Side-chain changes in a minibinder against a bacterial PINc protein

The starting design was a 72-residue minibinder that laid the first of its two helices against a mostly helical patch of the target, the bacterial putative nucleotide binding protein PINc. All structures and binding effects described here, however plausible, were computed rather than measured.

Target sequence: MIAVVFDTGVVISAIGWHGPAHRCLSLVAQRRCRLLLSAEINAEYESRVPAVLAQEAPQANALGALEWLRAKALWVEPAPLGRQRSRDVKDERFLAAALAGNAKAIVTYDNDLLVLQKPFGVHMLKPAAFLVWIEGQE

Starting binder: DKIEEIKKILLAELFAAELDFEDVLEDFDYSFDDGEAREEELKKLEKSFSALKKAVKNLKPFEEIEKFFENQ

Co-folded model of the target and the binder:
Amino acid sequence: MIAVVFDTGVVISAIGWHGPAHRCLSLVAQRRCRLLLSAEINAEYESRVPAVLAQEAPQANALGALEWLRAKALWVEPAPLGRQRSRDVKDERFLAAALAGNAKAIVTYDNDLLVLQKPFGVHMLKPAAFLVWIEGQE
Amino acid sequence: DKIEEIKKILLAELFAAELDFEDVLEDFDYSFDDGEAREEELKKLEKSFSALKKAVKNLKPFEEIEKFFENQ
């Protein structure tokens, strides 16, 4: 089963609206891929996801979705990367988790991650690209 | 506390049931032209809808508790 990491913007989009990000979350539910989480990523989800959705999509079940994600995820304890691999230091937590859990992809809208293309063999993909890419991995 | 923790679990079950219903409904739409596939997918849809209704029903006691405190 392919392991993946979702950045926070993808999780917000997936919970708030029905689009490509939401379909990525459906693949986790279908066991087509397995979401990785770390304590640091989960803390970012908890601090940002409900706050953003309360303003942008207040009807979304943010708390239920996050609890569901935590129950479905494979938890990892990443080691520090040793040096900065992204222009944004905060993005390193997603790379570190991906390496710790041997993820094949990070799903993201963040250009700071997307410009890296395939660091350490990990694909950097927007949600729509991930949906196409995962079909080729079966 | 325990009540809030149970509510979070039930909200997660609701989220899971919503995702399953969406998936089954999409499969049903794609089976439109095949009578045997349509009947099988309709059974799946009925089962998924029943699970969704149960998830909503399980949250009802928390709505009643909140209404009680609002009327204080």

At the center, binder F15 lay against target L25, G64, A65 and W68, flanked by binder A12 and L19, which also met W68. Toward one end, binder K8 and A12 touched target E67, binder E5 sat near that like charge, and binder L11 rested on target N61 with a backbone hydrogen bond. Toward the other, binder E22 hydrogen-bonded to target H18 and H22, binder D23 hydrogen-bonded to target Q30, and binder E26 formed a salt bridge with target R23. Each trial mutated the best binder so far, called the parent sequence.

In trial 1, K8H, F15M and L19I were predicted to make the binder far less potent than the parent sequence. The variant could not be placed reliably on the target. Flexible methionine and beta-branched isoleucine may have covered target W68 less well than phenylalanine and leucine.

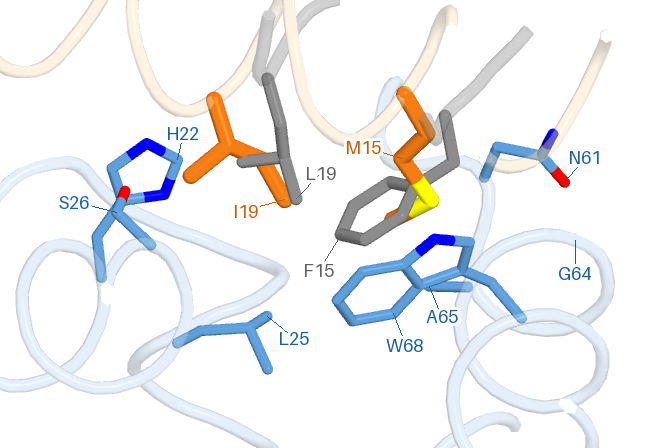
Binder L19I and F15M near target L25, G64, A65 and W68, with old side chains gray, new ones orange and target residues blue. Throughout, dashed lines are the polar contacts of just the one model drawn; the discussion ignores those that don't recur across predictions.

Trial 2 put E5H, L11Q, L14N and L19S on the binder, and predicted binding fell sharply. No dependable pose emerged. Three leucines that had met target N61 or W68 became polar, which plausibly outweighed any relief of repulsion near target E67.

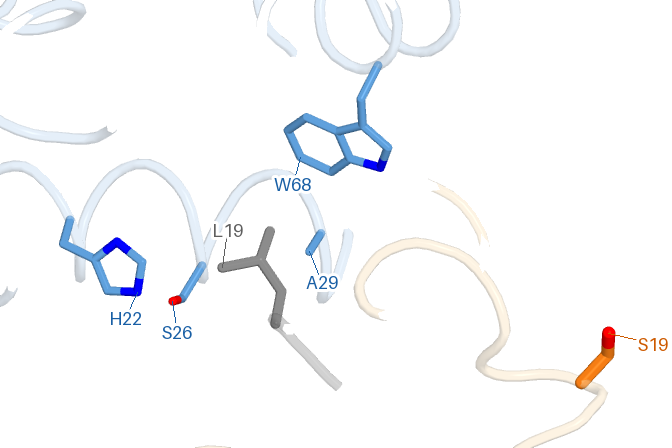
Binder L19S near target H22, S26, A29 and W68, overlaid on the parent pose.

When trial 3 introduced L11R, L14A, L19Q and E26F, the modelled complex was much weaker. Its geometry was uncertain, but phenylalanine could not keep the salt bridge to target R23, and glutamine offered target W68 less nonpolar surface than leucine.

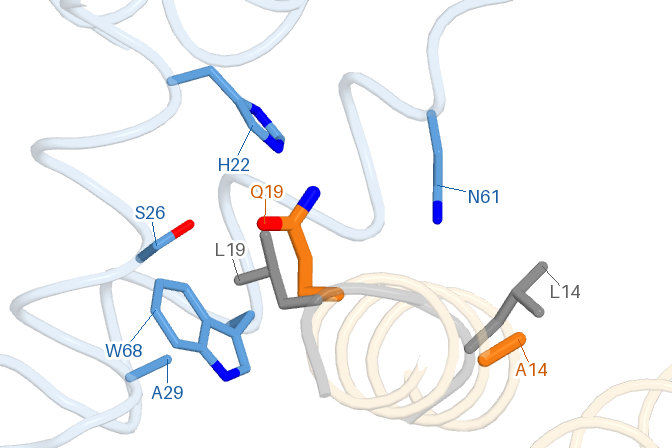
Binder L19Q and L14A near target H22, N61 and W68, overlaid on the parent pose.

K8Y, F15M and E22R, in trial 4, left the binder far less potent by prediction. It had no settled position on the target. The central aromatic ring was gone, and a long cation replaced the acid that had bonded to target H18 and H22; either change could have hurt.

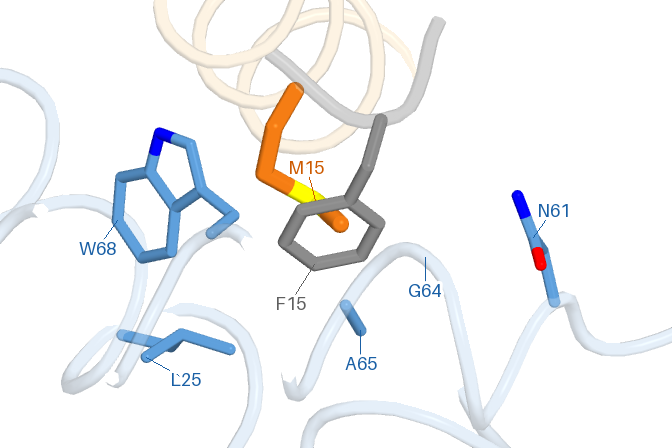
Binder F15M among target L25, N61, G64, A65 and W68.

With E26N and E40K in trial 5, computed binding dropped steeply. The new contacts could not be established. Binder E40 had made no steady contact, so the likelier cause was exchanging the charged partner of target R23 for a short, neutral amide.

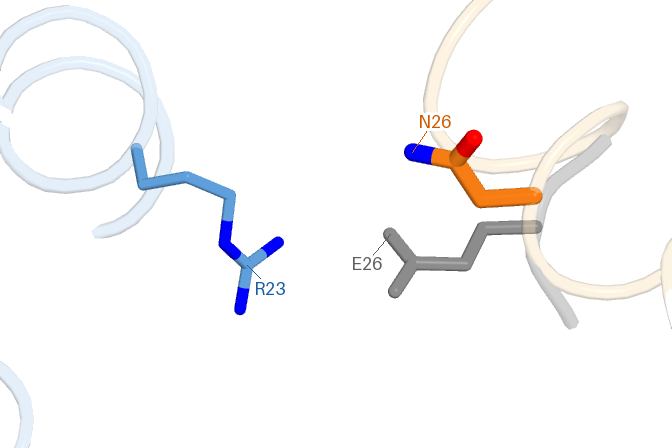
Binder E26N beside target R23.

When L11N, A16Q, L19T and E22A were introduced in trial 6, the predicted complex was far weaker. No clear arrangement was found. Alanine could not reproduce the hydrogen bonds to the target histidines, and the small polar replacements for leucine probably gave up packing on target N61 and W68.

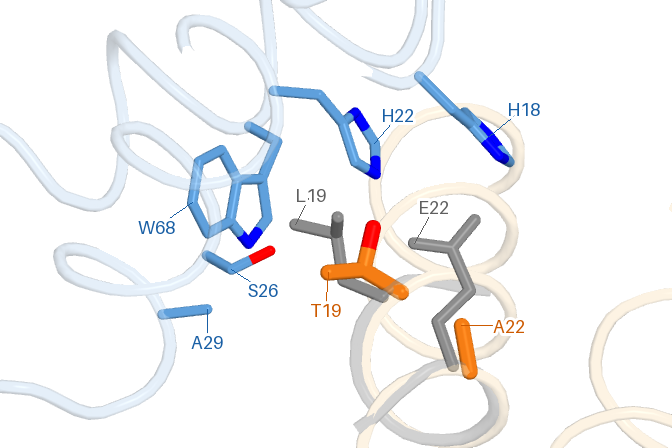
Binder L19T and E22A near target H18, H22 and W68, overlaid on the parent pose.

Trial 7's K8H, F15N and E22Q were expected to render the binder much less potent. Its placement was unreliable. Asparagine seemed a poor substitute for a ring lying between target L25 and W68, since a buried amide needs hydrogen-bond partners.

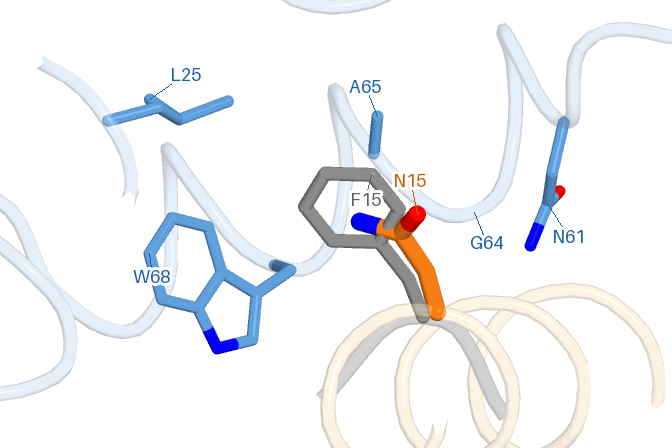
Binder F15N among target L25, G64, A65 and W68, overlaid on the parent pose.

Trial 8 combined K8L, A12V, L14W and F15T, and predicted binding went far down. There was no trustworthy pose to inspect. Extra hydrophobic bulk nearby apparently could not make up for the ring lost from target W68, and valine may itself have crowded that residue.

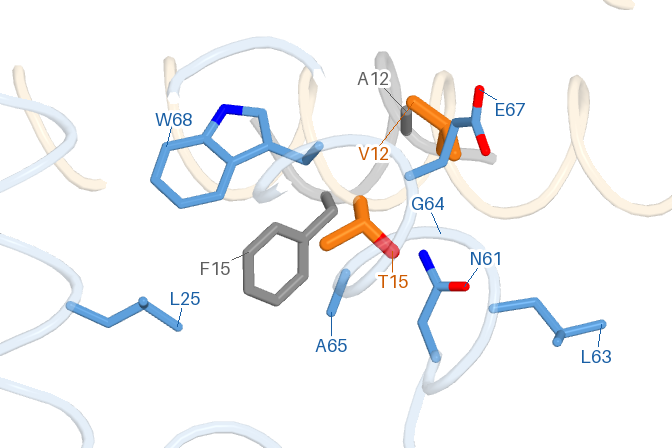
Binder F15T and A12V near target L25, G64, E67 and W68, overlaid on the parent pose.

When trial 9 introduced L14I and A16T, the modelled complex was weaker. The two positions only grazed target N61 and W68, respectively, before and after, while binder A12 gained contact with target G64. These contacts did not explain the loss, though beta-branched residues generally suit helices poorly.

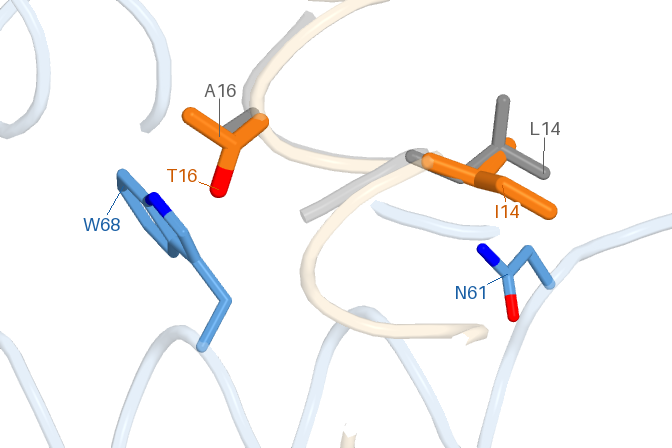
Binder L14I and A16T near target N61 and W68.

In trial 10, D23H and F69I were predicted to make the binder more potent. Histidine packed against and hydrogen-bonded to target Q30, just as aspartate had, and binder position 69 had no lasting target contact in either form. The contacts therefore left the gain unexplained. Both mutations entered the parent sequence.

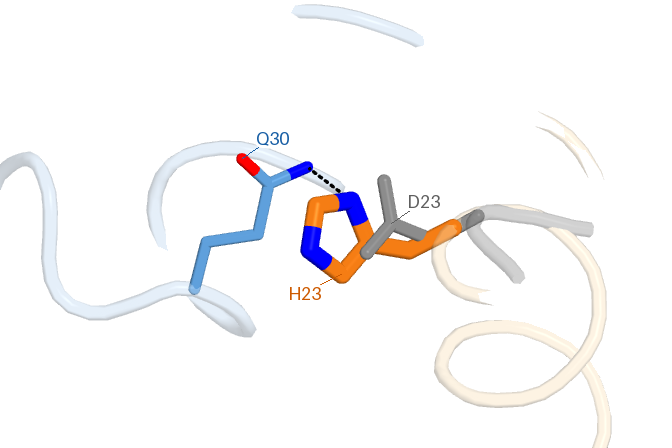
Binder D23H beside target Q30.

Trial 11 placed L11H, A12L, L14S and H23T on this new parent sequence, and computed binding fell a long way. The variant found no well-defined position. Leucine may have been too large where alanine had met target E67 and W68, and threonine too short to reach target Q30.

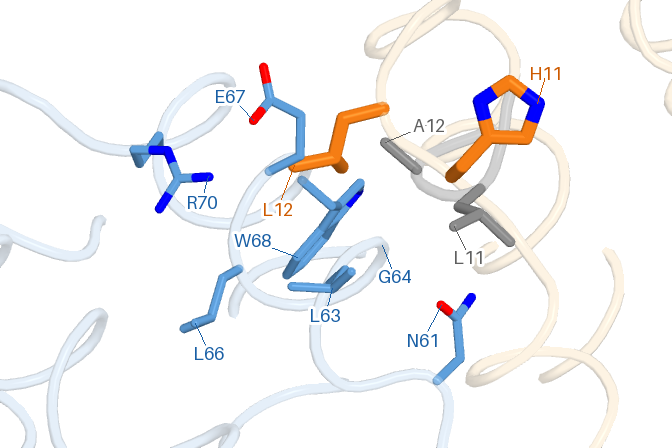
Binder A12L and L11H near target N61, E67 and W68, overlaid on the parent pose.

With L11Q and E22Q introduced in trial 12, the predicted complex was weaker. Binder Q11 lost the backbone hydrogen bond to target N61 and only brushed N61, L63 and G64. Binder Q22 lay against target H18 and H22 but hydrogen-bonded only to H18. New contacts from binder L19 to target H22, L25 and S26 apparently did not compensate.

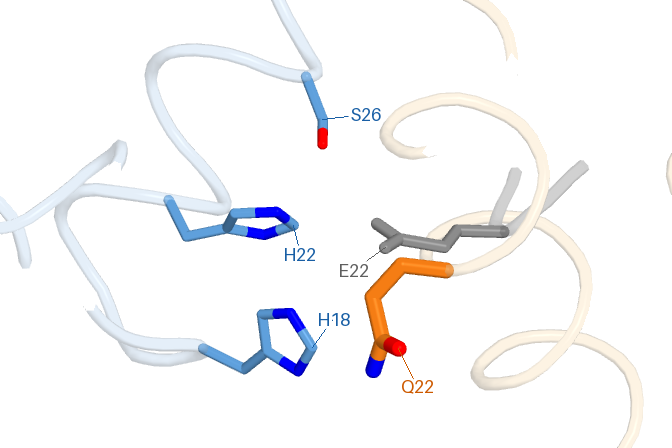
Binder E22Q near target H18, H22 and S26.

A16G, V56T and P61I, in trial 13, rendered the binder more potent by prediction. Glycine skimmed target W68 as alanine had, and the other two positions, on the second helix, remained without steady target contact. The interface offered no explanation, though the binder's own fold may have adjusted. All three mutations were carried forward.

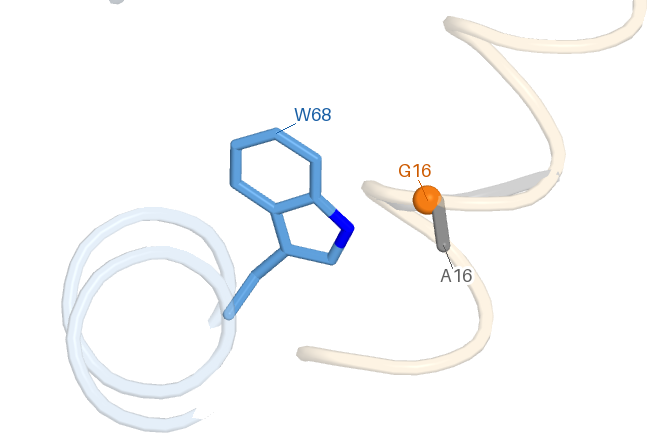
Binder A16G beside target W68.

Trial 14 made A12V, F15Q and E26D, and modelled binding was sharply down. No pose could be trusted. The mutations added bulk beside target W68, made the central side chain polar and shortened the acid that had reached target R23, so the cause could not be singled out.

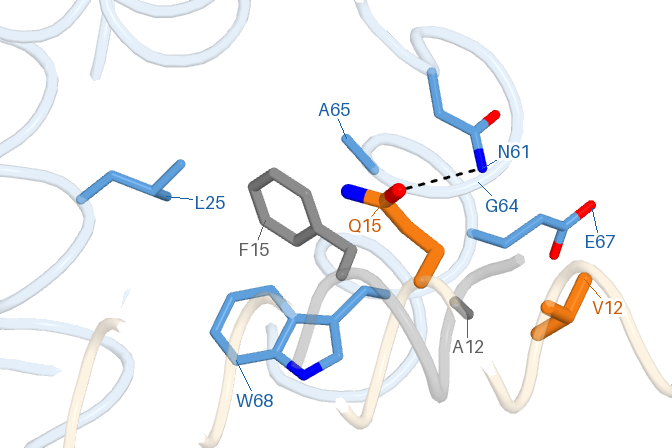
Binder F15Q and A12V near target L25, G64, E67 and W68.

When trial 15 introduced K2I, E4F, D29K and K54N, the predicted complex was tighter. Binder E4 had lacked a steady partner, whereas F4 settled against target L63, plausibly lengthening the hydrophobic interface. The other three positions stayed without stable contacts, although their contribution could not be excluded. Binder K8 also came near the like charge of target R70. All four mutations joined the parent sequence.

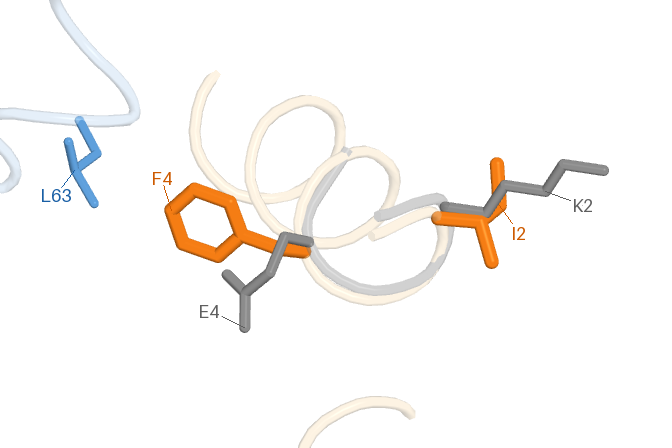
Binder E4F and K2I, shown with target L63.

In trial 16, L11F, G16R and E22R were expected to leave the binder far less potent. Its position was unresolved. Arginine may have crowded target W68 where glycine had hardly reached it, while the other mutations put the hydrogen bonds to target N61 and H22 at risk.

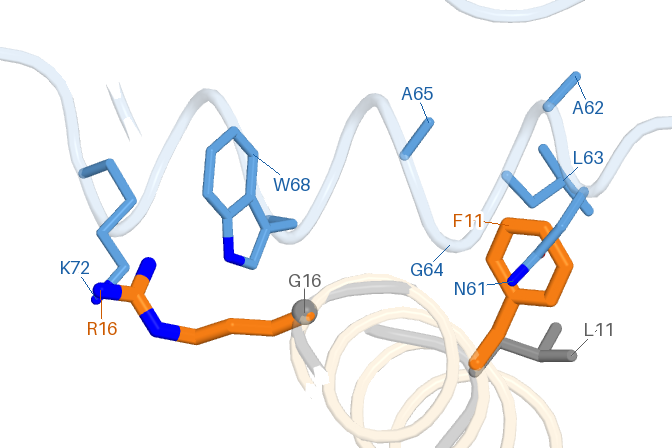
Binder L11F and G16R near target N61, W68 and K72, overlaid on the parent pose.

Trial 17 put A12I and E22H on the binder, and predicted binding dropped greatly. Isoleucine still lay against target E67 and W68. The new histidine touched target H18 and H22 but lacked glutamate's hydrogen bond to the latter. Binder L11 shifted its packing from target N61 to L63, binder F4 lost L63, and binder K8 moved away from target R70, suggesting that the larger residue at position 12 displaced this end of the helix.

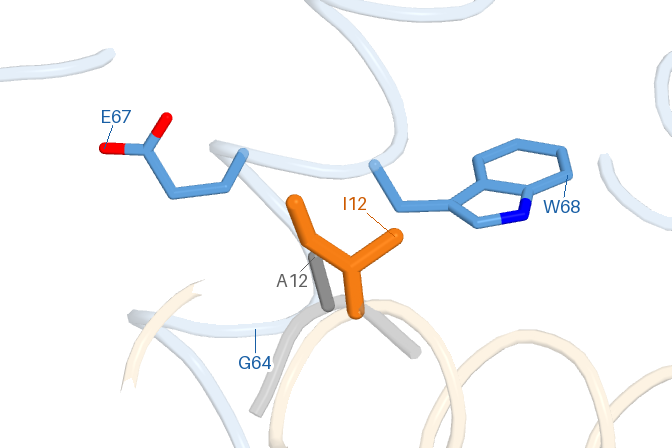
Binder A12I near target G64, E67 and W68.

The best design came from trial 15 and carried K2I, E4F, A16G, D23H, D29K, K54N, V56T, P61I and F69I. It was predicted to bind far better than the starting design, with a confidently modelled interface.

Final binder: DIIFEIKKILLAELFGAELDFEHVLEDFKYSFDDGEAREEELKKLEKSFSALKNATKNLKIFEEIEKFIENQ

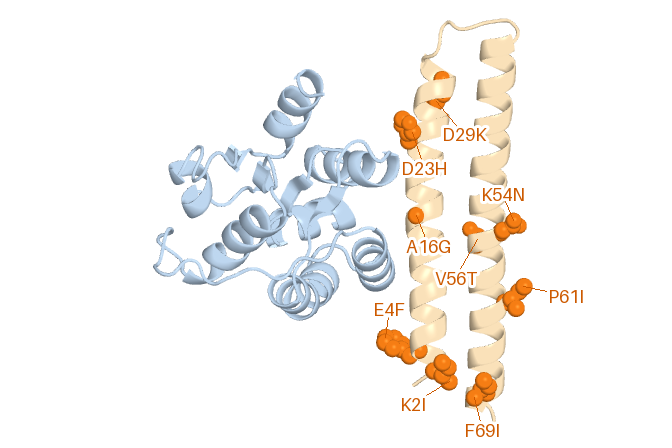
The whole final complex, with the target pale blue, the binder pale orange and side chains that differ from the start as orange spheres.

The predictions favored a helix with a hydrophobic center: binder F15 against target L25, G64, A65 and W68, a small A12 beside target E67 and W68, and L19 spanning target H22, L25, S26, A29 and W68. At one end, they favored binder L11 on target N61 and possibly an aromatic F4 on target L63. At the other, they favored polar partners, with binder E22 hydrogen-bonding to target H22, binder H23 to target Q30, and binder E26 pairing with target R23. Because mutations always came in groups, these preferences remained inferences. On that basis, the changes to avoid were replacing binder F15, enlarging A12, making L11 or L19 polar, and giving up either glutamate at positions 22 and 26.